Student: How can a small helical binder grip a surface that mixes oily side chains with charged groups and exposed loop backbone? The target is a GreA/GreB C-terminal domain-containing transcription elongation factor from Devosia sp.

Target sequence: MHGHHPTVITTSDHDRLQGMMCTMIGARTPFASLLRHKLGSAVVMLPTDIGPDVVTAGRRVRFKLDGDRSEEQVVTWEPQVPGEDESLSLWVPRGLALLGLSIGQSISYTTSTQQTELVEIECVFSDDDAWLLPGPLGESADSRDAEPAVSEHQAADSTLHT

Starting 70-residue minibinder: SVPQTVEFFRLMAETQDDPEIPELIDALARAGTPEEREAIYRKLRALFPFQFAAMSPARIARIERELLGR

Folding the sequences together gives this model.
């Protein structure tokens, strides 16, 4: 069983999921089942409306696999490269499973080898993480500084964002 | 290399259940010349349109250089 949470997806990721589904109409693979779940539970948002704790394509994600160890990978629409551990493709069950989850959420899915896996989101690293980089309070000309401000994104026009 | 590129296609195929795809990948691995590989590659590329659309032009060029000798 997959999760019961809505899948919060950017407009561009949603378009890509629909394209992916078009190649799999009627397929009975576990991957196709997971894809139908993601589309059926999708809540589509503009990128500017999605919070920094949601897994979207391009973000680095730390997640716990089967309650045991953590992995940290960048989620990508590119196909998986053999032997590369830095990227996790949305074209494999694990990558697709993470898409649209928020910190603390989990999902169970079936792999290509018919194994059941459970992933839980521990951390999401987003472009909004620039908030956490050392930028000056009242800063000089967009330089980055040592002490990060609060991670919350309320200051949309801070120098970290422009 | 040709063997690494064939493995790349095998990974892309893992979520597909079209039996033609594994047969084309096996044929790609057996092909001895760039000319033989080109016909097979064109068929494989047509079966993975969204994956290829997501790849950078540089990655596509590398795949084609390795398989086709360009």
């Amino acid at each position: 069983m997959h999760g019961h949470h809505p899948t919060v997806i950017t407009t561009s990721d949603h378009d890509r999921l629909q394209g992916m589904m078009c190649t799999m109409i009627g397929a009975r693979t576990p991957f196709a089942s997971l894809l139908r779940h993601k589309l059926g539970s999708a809540v589509v948002m503009l990128p500017t409306d999605i919070g920094p704790d949601v897994v979207t394509a391009g973000r680095r994600v730390r997640f716990k696999l089967d309650g045991d160890r953590s992995e940290e990978q960048v989620v990508t629409w590119e196909p998986q490269v053999p032997g590369e551990d830095e990227s996790l493709s949305l074209w494999v069950p694990r990558g697709l499973a993470l898409l649209g989850l928020s910190i603390g959420q989990s999902i169970s899915y079936t792999t290509s080898t018919q194994q059941t896996e459970l992933v839980e989101i521990e951390c999401v690293f987003s472009d909004d993480d620039a908030w956490l980089l050392p930028g000056p309070l009242g800063e000089s000309a967009d330089s980055r500084d040592a002490e990060p401000a609060v991670s919350e994104h309320q200051a949309a026009d801070s120098t970290l964002h422009t | 290399s040709v063997p690494q590129t064939v493995e790349f296609f095998r990974l892309m195929a893992e979520t597909q259940d079209d039996p033609e795809i594994p047969e084309l990948i096996d044929a790609l691995a057996r092909a001895g010349t760039p000319e033989e590989r080109e016909a097979i590659y064109r068929k494989l590329r047509a079966l993975f349109p969204f994956q290829f659309a997501a790849m950078s032009p540089a990655r596509i060029a590398r795949i084609e250089r390795e398989l086709l000798g360009r």

Tutor: It must cover nonpolar surface without stranding polar groups away from water. All structures and outcomes here are computed predictions, not measurements.

Student: The binder's Glu14 and Gln16 only graze target Ser112 and Met24, respectively. Does Glu14→Gln/Gln16→Tyr make it a weaker binder?

Tutor: No, a stronger one is predicted, and this becomes the working design. Tyr16 rests against target Met24, and binder Thr15 gains a hydrogen bond to target Trp91's backbone. An aromatic ring plausibly suits methionine, though this trial cannot separate the two mutations.

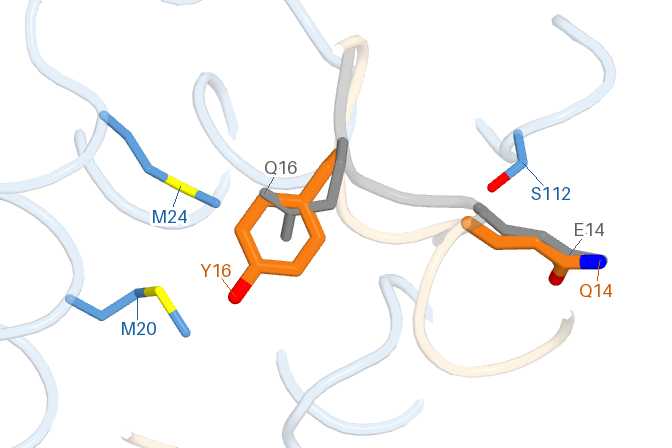
Glu14→Gln/Gln16→Tyr, with old side chains gray, new ones orange, and target Met20, Met24 and Ser112 blue. Dashes in these pictures mark polar contacts in a single prediction; the text follows the consensus of the predictions, so the two can differ.

Student: Ala54, in binder helix 4, touches target Trp77. With Ala54→Phe, would binding get stronger?

Tutor: No, predicted binding stays about the same, so alanine remains. The ring reaches target Arg16 and Trp91 as well, but those extra contacts bring no evident gain.

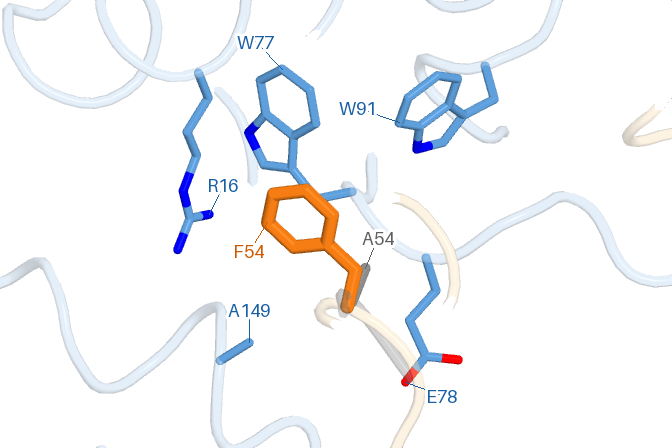
Ala54→Phe beside target Arg16, Trp77 and Trp91.

Student: Phe8, in binder helix 1, lies along target Pro79 through Pro82, while Phe50, in helix 4, meets target Gly19, Met20, Thr23 and Trp91. Can you tell me whether Phe8→Leu/Phe50→Tyr damages the interface?

Tutor: Yes, binding is expected to suffer, and both are dropped. Leu8 reaches only target Pro82; Tyr50 hydrogen-bonds to target Gly19's backbone but loses Thr23. Lost packing may outweigh the new hydrogen bonding.

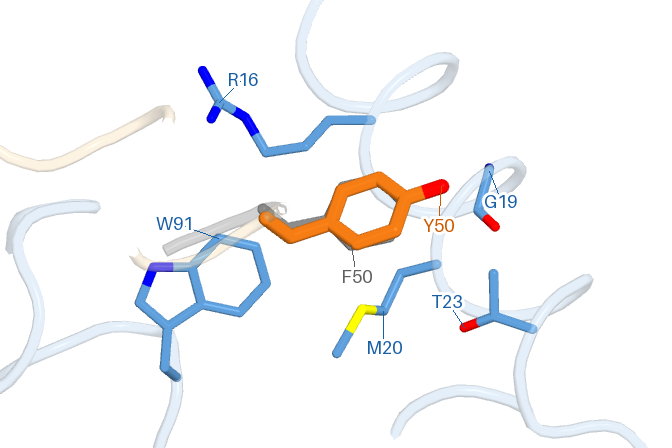
Phe50→Tyr among target Gly19, Met20, Thr23 and Trp91.

Student: Binder Gln14 skims target Ser112, and Asp17, in the loop after helix 1, touches target Thr29. Good or bad for binding: Gln14→Ile/Asp17→Tyr?

Tutor: Very bad, by prediction, so neither stays. Both new residues contact those same partners, but binder Tyr16 leaves target Met24, and binder Thr15 loses its bond to target Trp91. The pair may unsettle the loop.

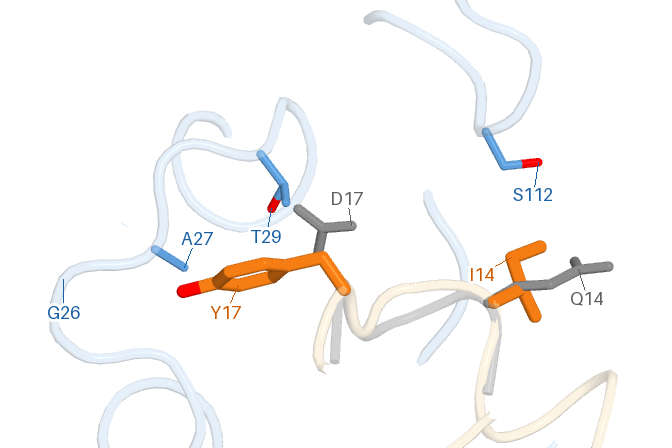
Gln14→Ile/Asp17→Tyr near target Ala27, Thr29 and Ser112.

Student: Binder Phe50 still sits between the target's Gly19–Thr23 helical stretch and Trp91. Would ordering Phe50→Leu give me a better binder?

Tutor: Yes, a better one is predicted, and it joins the working design. Leu50 retains target Gly19, Thr23 and Trp91, while binder Thr15 gains a backbone hydrogen bond to target Thr29. A smaller hydrophobe may let the binder settle more comfortably.

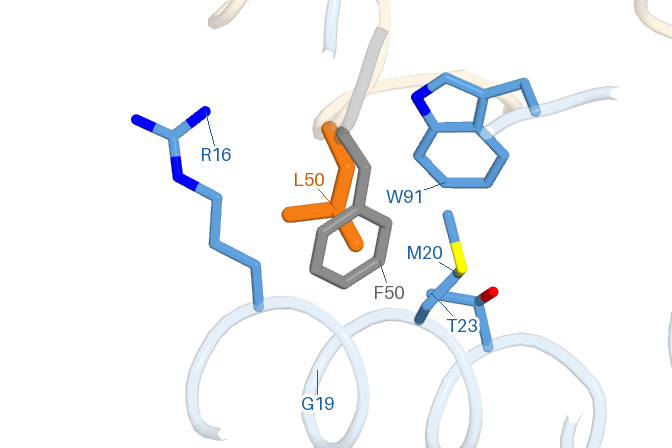
Phe50→Leu among target Gly19, Met20, Thr23 and Trp91.

Student: Binder Tyr16 now touches target Met24 and hydrogen-bonds to Thr23, which binder Leu50 also contacts. Should Tyr16→Glu/Leu50→Phe be avoided?

Tutor: Yes, modelled binding drops sharply, so the pair is discarded. Glu16 hardly reaches the target, and neighboring loop contacts disappear, while Phe50 keeps leucine's partners. Losing the tyrosine probably compounds the cost of undoing the previous gain.

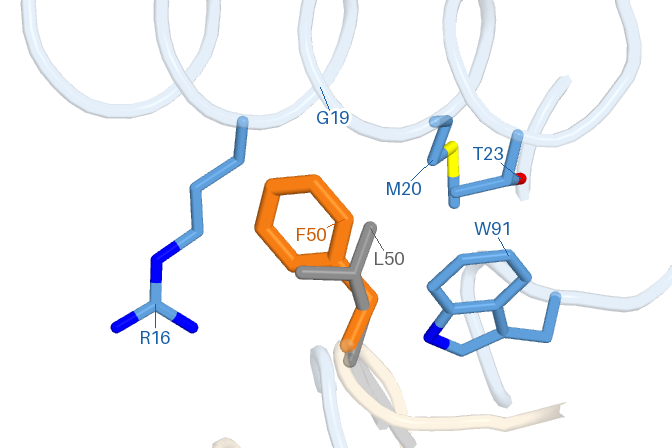
Leu50→Phe with target Gly19, Thr23 and Trp91.

Student: Binder Ala54 and Met55 rest on target Trp77 and Pro79, respectively. Does Ala54→Lys/Met55→Lys weaken binding?

Tutor: Yes, it is predicted to be far weaker, and neither is kept. The variant cannot be placed reliably, so its contacts are unknown. Burying two charges against nonpolar rings could be costly.

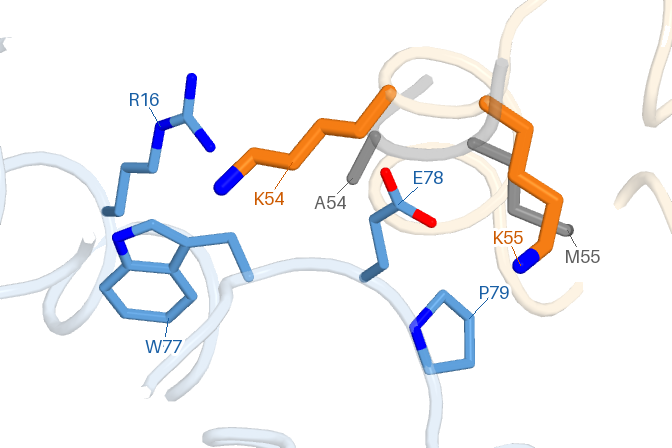
Ala54→Lys/Met55→Lys laid onto the earlier design's pose, near target Arg16, Trp77, Glu78 and Pro79.

Student: Binder Asp17 touches target Ala27 and Thr29 and hydrogen-bonds to Arg28's backbone. Gln51, in binder helix 4, meets target Pro79 and Trp91. Would Asp17→Asn/Gln51→Val strengthen binding?

Tutor: No, predicted binding weakens greatly instead, so the working design stands. Asn17 retains only target Ala27. Val51 keeps glutamine's partners, but binder Phe8 and Met12 lose contacts along target Pro79–Val81. The binder seems to shift, and either mutation could be responsible.

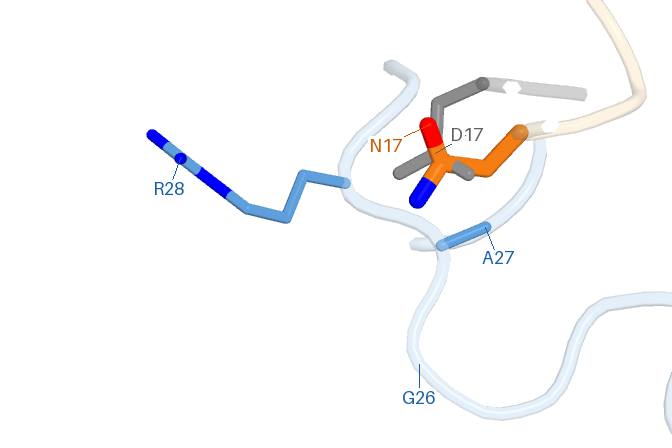
Asp17→Asn near target Gly26, Ala27 and Arg28, with the old binder laid onto the new pose.

Student: Glu7, in binder helix 1, leans on target Pro82. Can you tell me whether Glu7→Asp damages the interface?

Tutor: No, binding is expected to hold, though Glu7 stays. The shorter aspartate scarcely reaches that proline, suggesting this contact matters little.

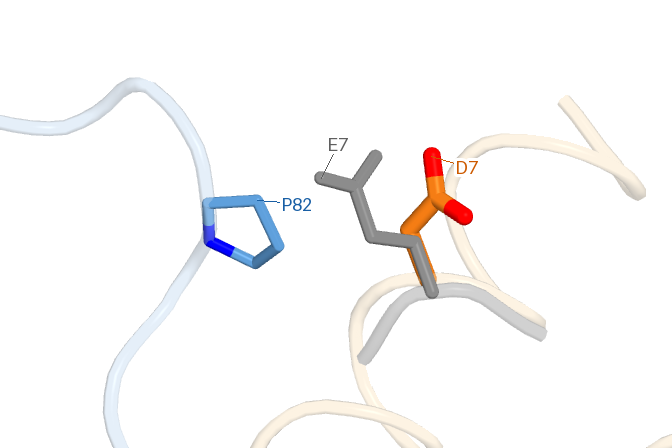
Glu7→Asp beside target Pro82.

Student: Binder Thr15 contacts target Met24, Phe31 and Trp91, with hydrogen bonds to Thr29 and Trp91. Binder Ala54 still touches target Trp77. Good or bad: Thr15→Pro/Ala54→Phe?

Tutor: Good, says the prediction, and both enter the working design. Pro15 keeps target Met24, Phe31 and the Thr29 bond but gives up Trp91; Phe54 spans target Arg16, Trp77 and Trp91. Proline may stiffen the loop. Phe54 alone is neutral in the earlier background, so the gain could come from proline or the combination.

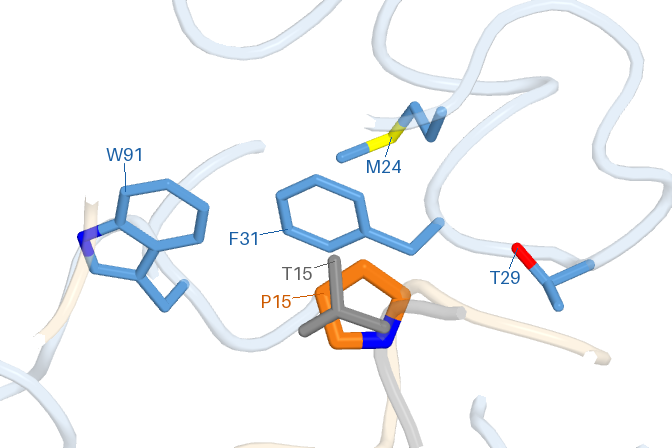
Thr15→Pro among target Met24, Thr29, Phe31 and Trp91.

Student: Starting from those contacts, would ordering Pro15→Ser/Phe54→Trp give me a better binder?

Tutor: No, an equivalent one is predicted, and it is not adopted. Ser15 loses target Met24 but bonds to Trp91's backbone, while Trp54 adds target Met20. Gains and losses may cancel.

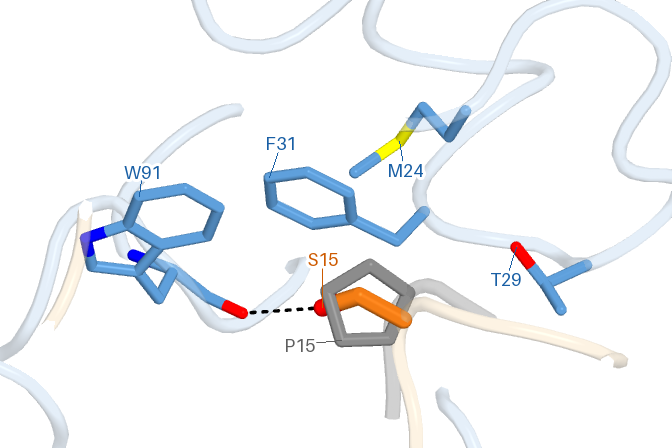
Pro15→Ser among target Met24, Thr29, Phe31 and Trp91.

Student: Binder Glu7 touches target Pro82, and binder Gln14 now hydrogen-bonds to target Ser112. Should Glu7→Leu/Gln14→Leu be avoided?

Tutor: Not necessarily; it is computed to be neutral, and the working design is unchanged. Both leucines keep the same partners, without the hydrogen bond, which therefore looks dispensable.

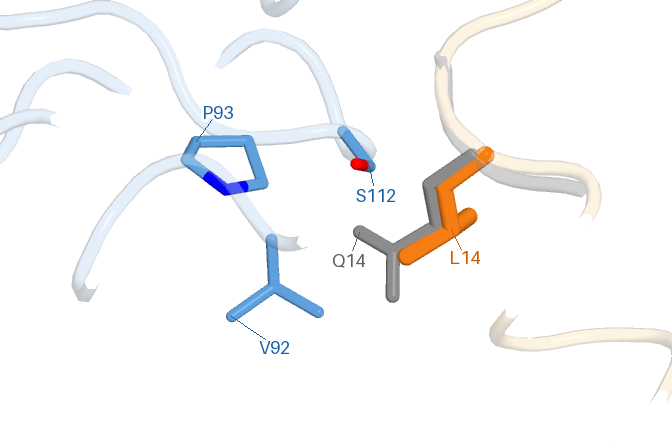
Gln14→Leu near target Val92, Pro93 and Ser112.

Student: Binder Tyr16 covers target Thr23 and Met24, bonding to the threonine. Does Tyr16→Ile make a weaker binder?

Tutor: Yes, weaker in the prediction, so tyrosine stays. Ile16 loses both partners and merely brushes target Thr29. Hydrophobicity alone seems insufficient without tyrosine's reach or hydroxyl.

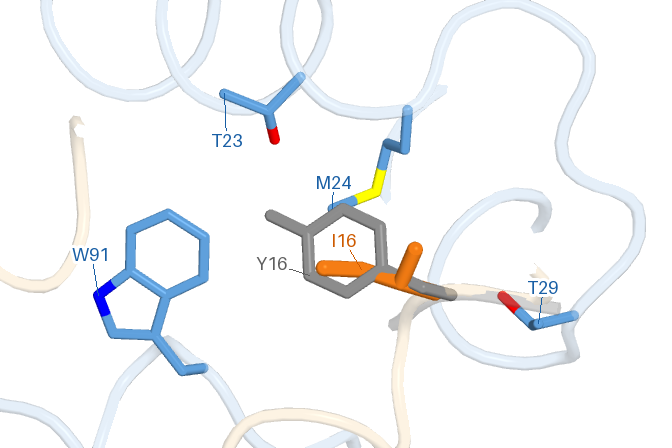
Tyr16→Ile near target Thr23, Met24 and Thr29.

Student: Gln4, in binder helix 1, grazes target Pro82, and binder Pro15 nestles against target Met24 and Phe31. With Gln4→Val/Pro15→Tyr, would binding get stronger?

Tutor: No, it is expected to weaken greatly, and both are dropped. Val4 remains peripheral, while Tyr15 trades target Met24 for Trp91, Val92 and Pro93. The contacts don't readily explain so large a loss; perhaps the bulky ring strains the loop.

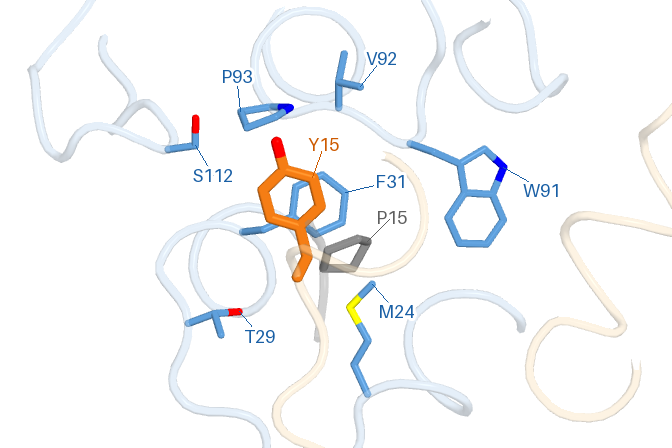
Pro15→Tyr among target Met24, Phe31, Trp91, Val92 and Pro93.

Student: Binder Gln14 bonds to target Ser112, and binder Asp17 to target Arg28's backbone. Good or bad: Gln14→Leu/Asp17→Glu?

Tutor: Neither, by prediction, so nothing is carried forward. Leu14 touches target Val92 and Ser112. Glu17 keeps the backbone bond and adds a salt bridge to target Arg28, but loses Thr29. Either acid appears to fit.

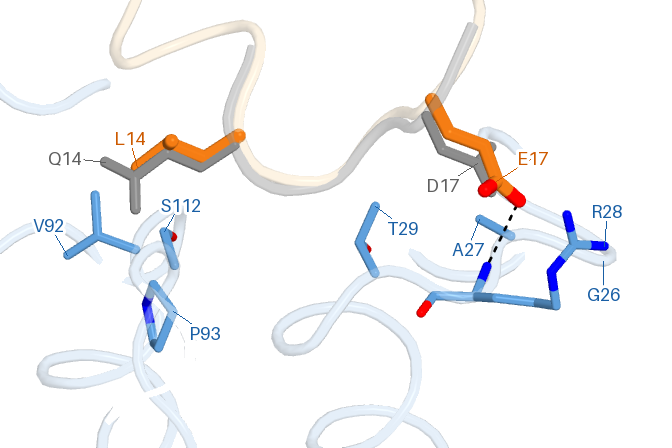
Gln14→Leu/Asp17→Glu near target Ala27, Arg28, Val92 and Ser112.

Student: With binder Gln4 skimming target Pro82 and binder Gln14 bonded to target Ser112, would ordering Gln4→Gly/Gln14→Glu give me a better binder?

Tutor: No, the modelled binder is equivalent, and the working design stands. Gly4 makes little contact and Glu14 preserves the hydrogen bond, suggesting both positions are tolerant.

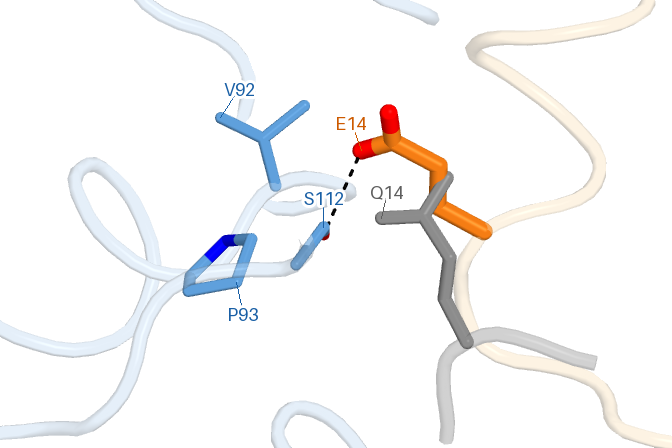
Gln14→Glu near target Val92, Pro93 and Ser112.

Student: Which design comes out best overall?

Tutor: The one carrying Glu14→Gln/Thr15→Pro/Gln16→Tyr/Phe50→Leu/Ala54→Phe. It is predicted to bind far better than the start, with a confidently modelled interface.

Final sequence: SVPQTVEFFRLMAQPYDDPEIPELIDALARAGTPEEREAIYRKLRALFPLQFAFMSPARIARIERELLGR

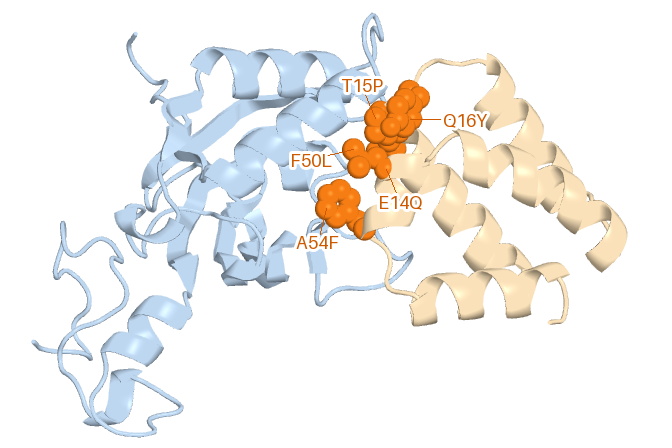
The final complex, with the target pale blue, the binder pale orange, and side chains differing from the start as orange spheres.

Student: What does this target want from a binder?

Tutor: The predictions favor a closely fitted binder loop: a compact residue at 15 against target Phe31, tyrosine at 16 over target Thr23 and Met24, and an acid at 17 beside target Arg28. They prefer leucine to phenylalanine at binder position 50, between the target helix and Trp91, and accept alanine or an aromatic at 54 against target Trp77.

The favored design also covers target Pro79–Pro82 with binder Phe8, Leu11, Met12, Gln51 and Met55, although no trial isolates their contributions. Binder positions 4, 7 and 14 look more forgiving.

The predictions argue against isoleucine at 16 and, on evidence from paired mutations only, against glutamate at 16, tyrosine at 15 or 17, lysines at 54 and 55, Phe8→Leu/Phe50→Tyr and Asp17→Asn/Gln51→Val. Extra contacts alone do not reliably improve predicted binding.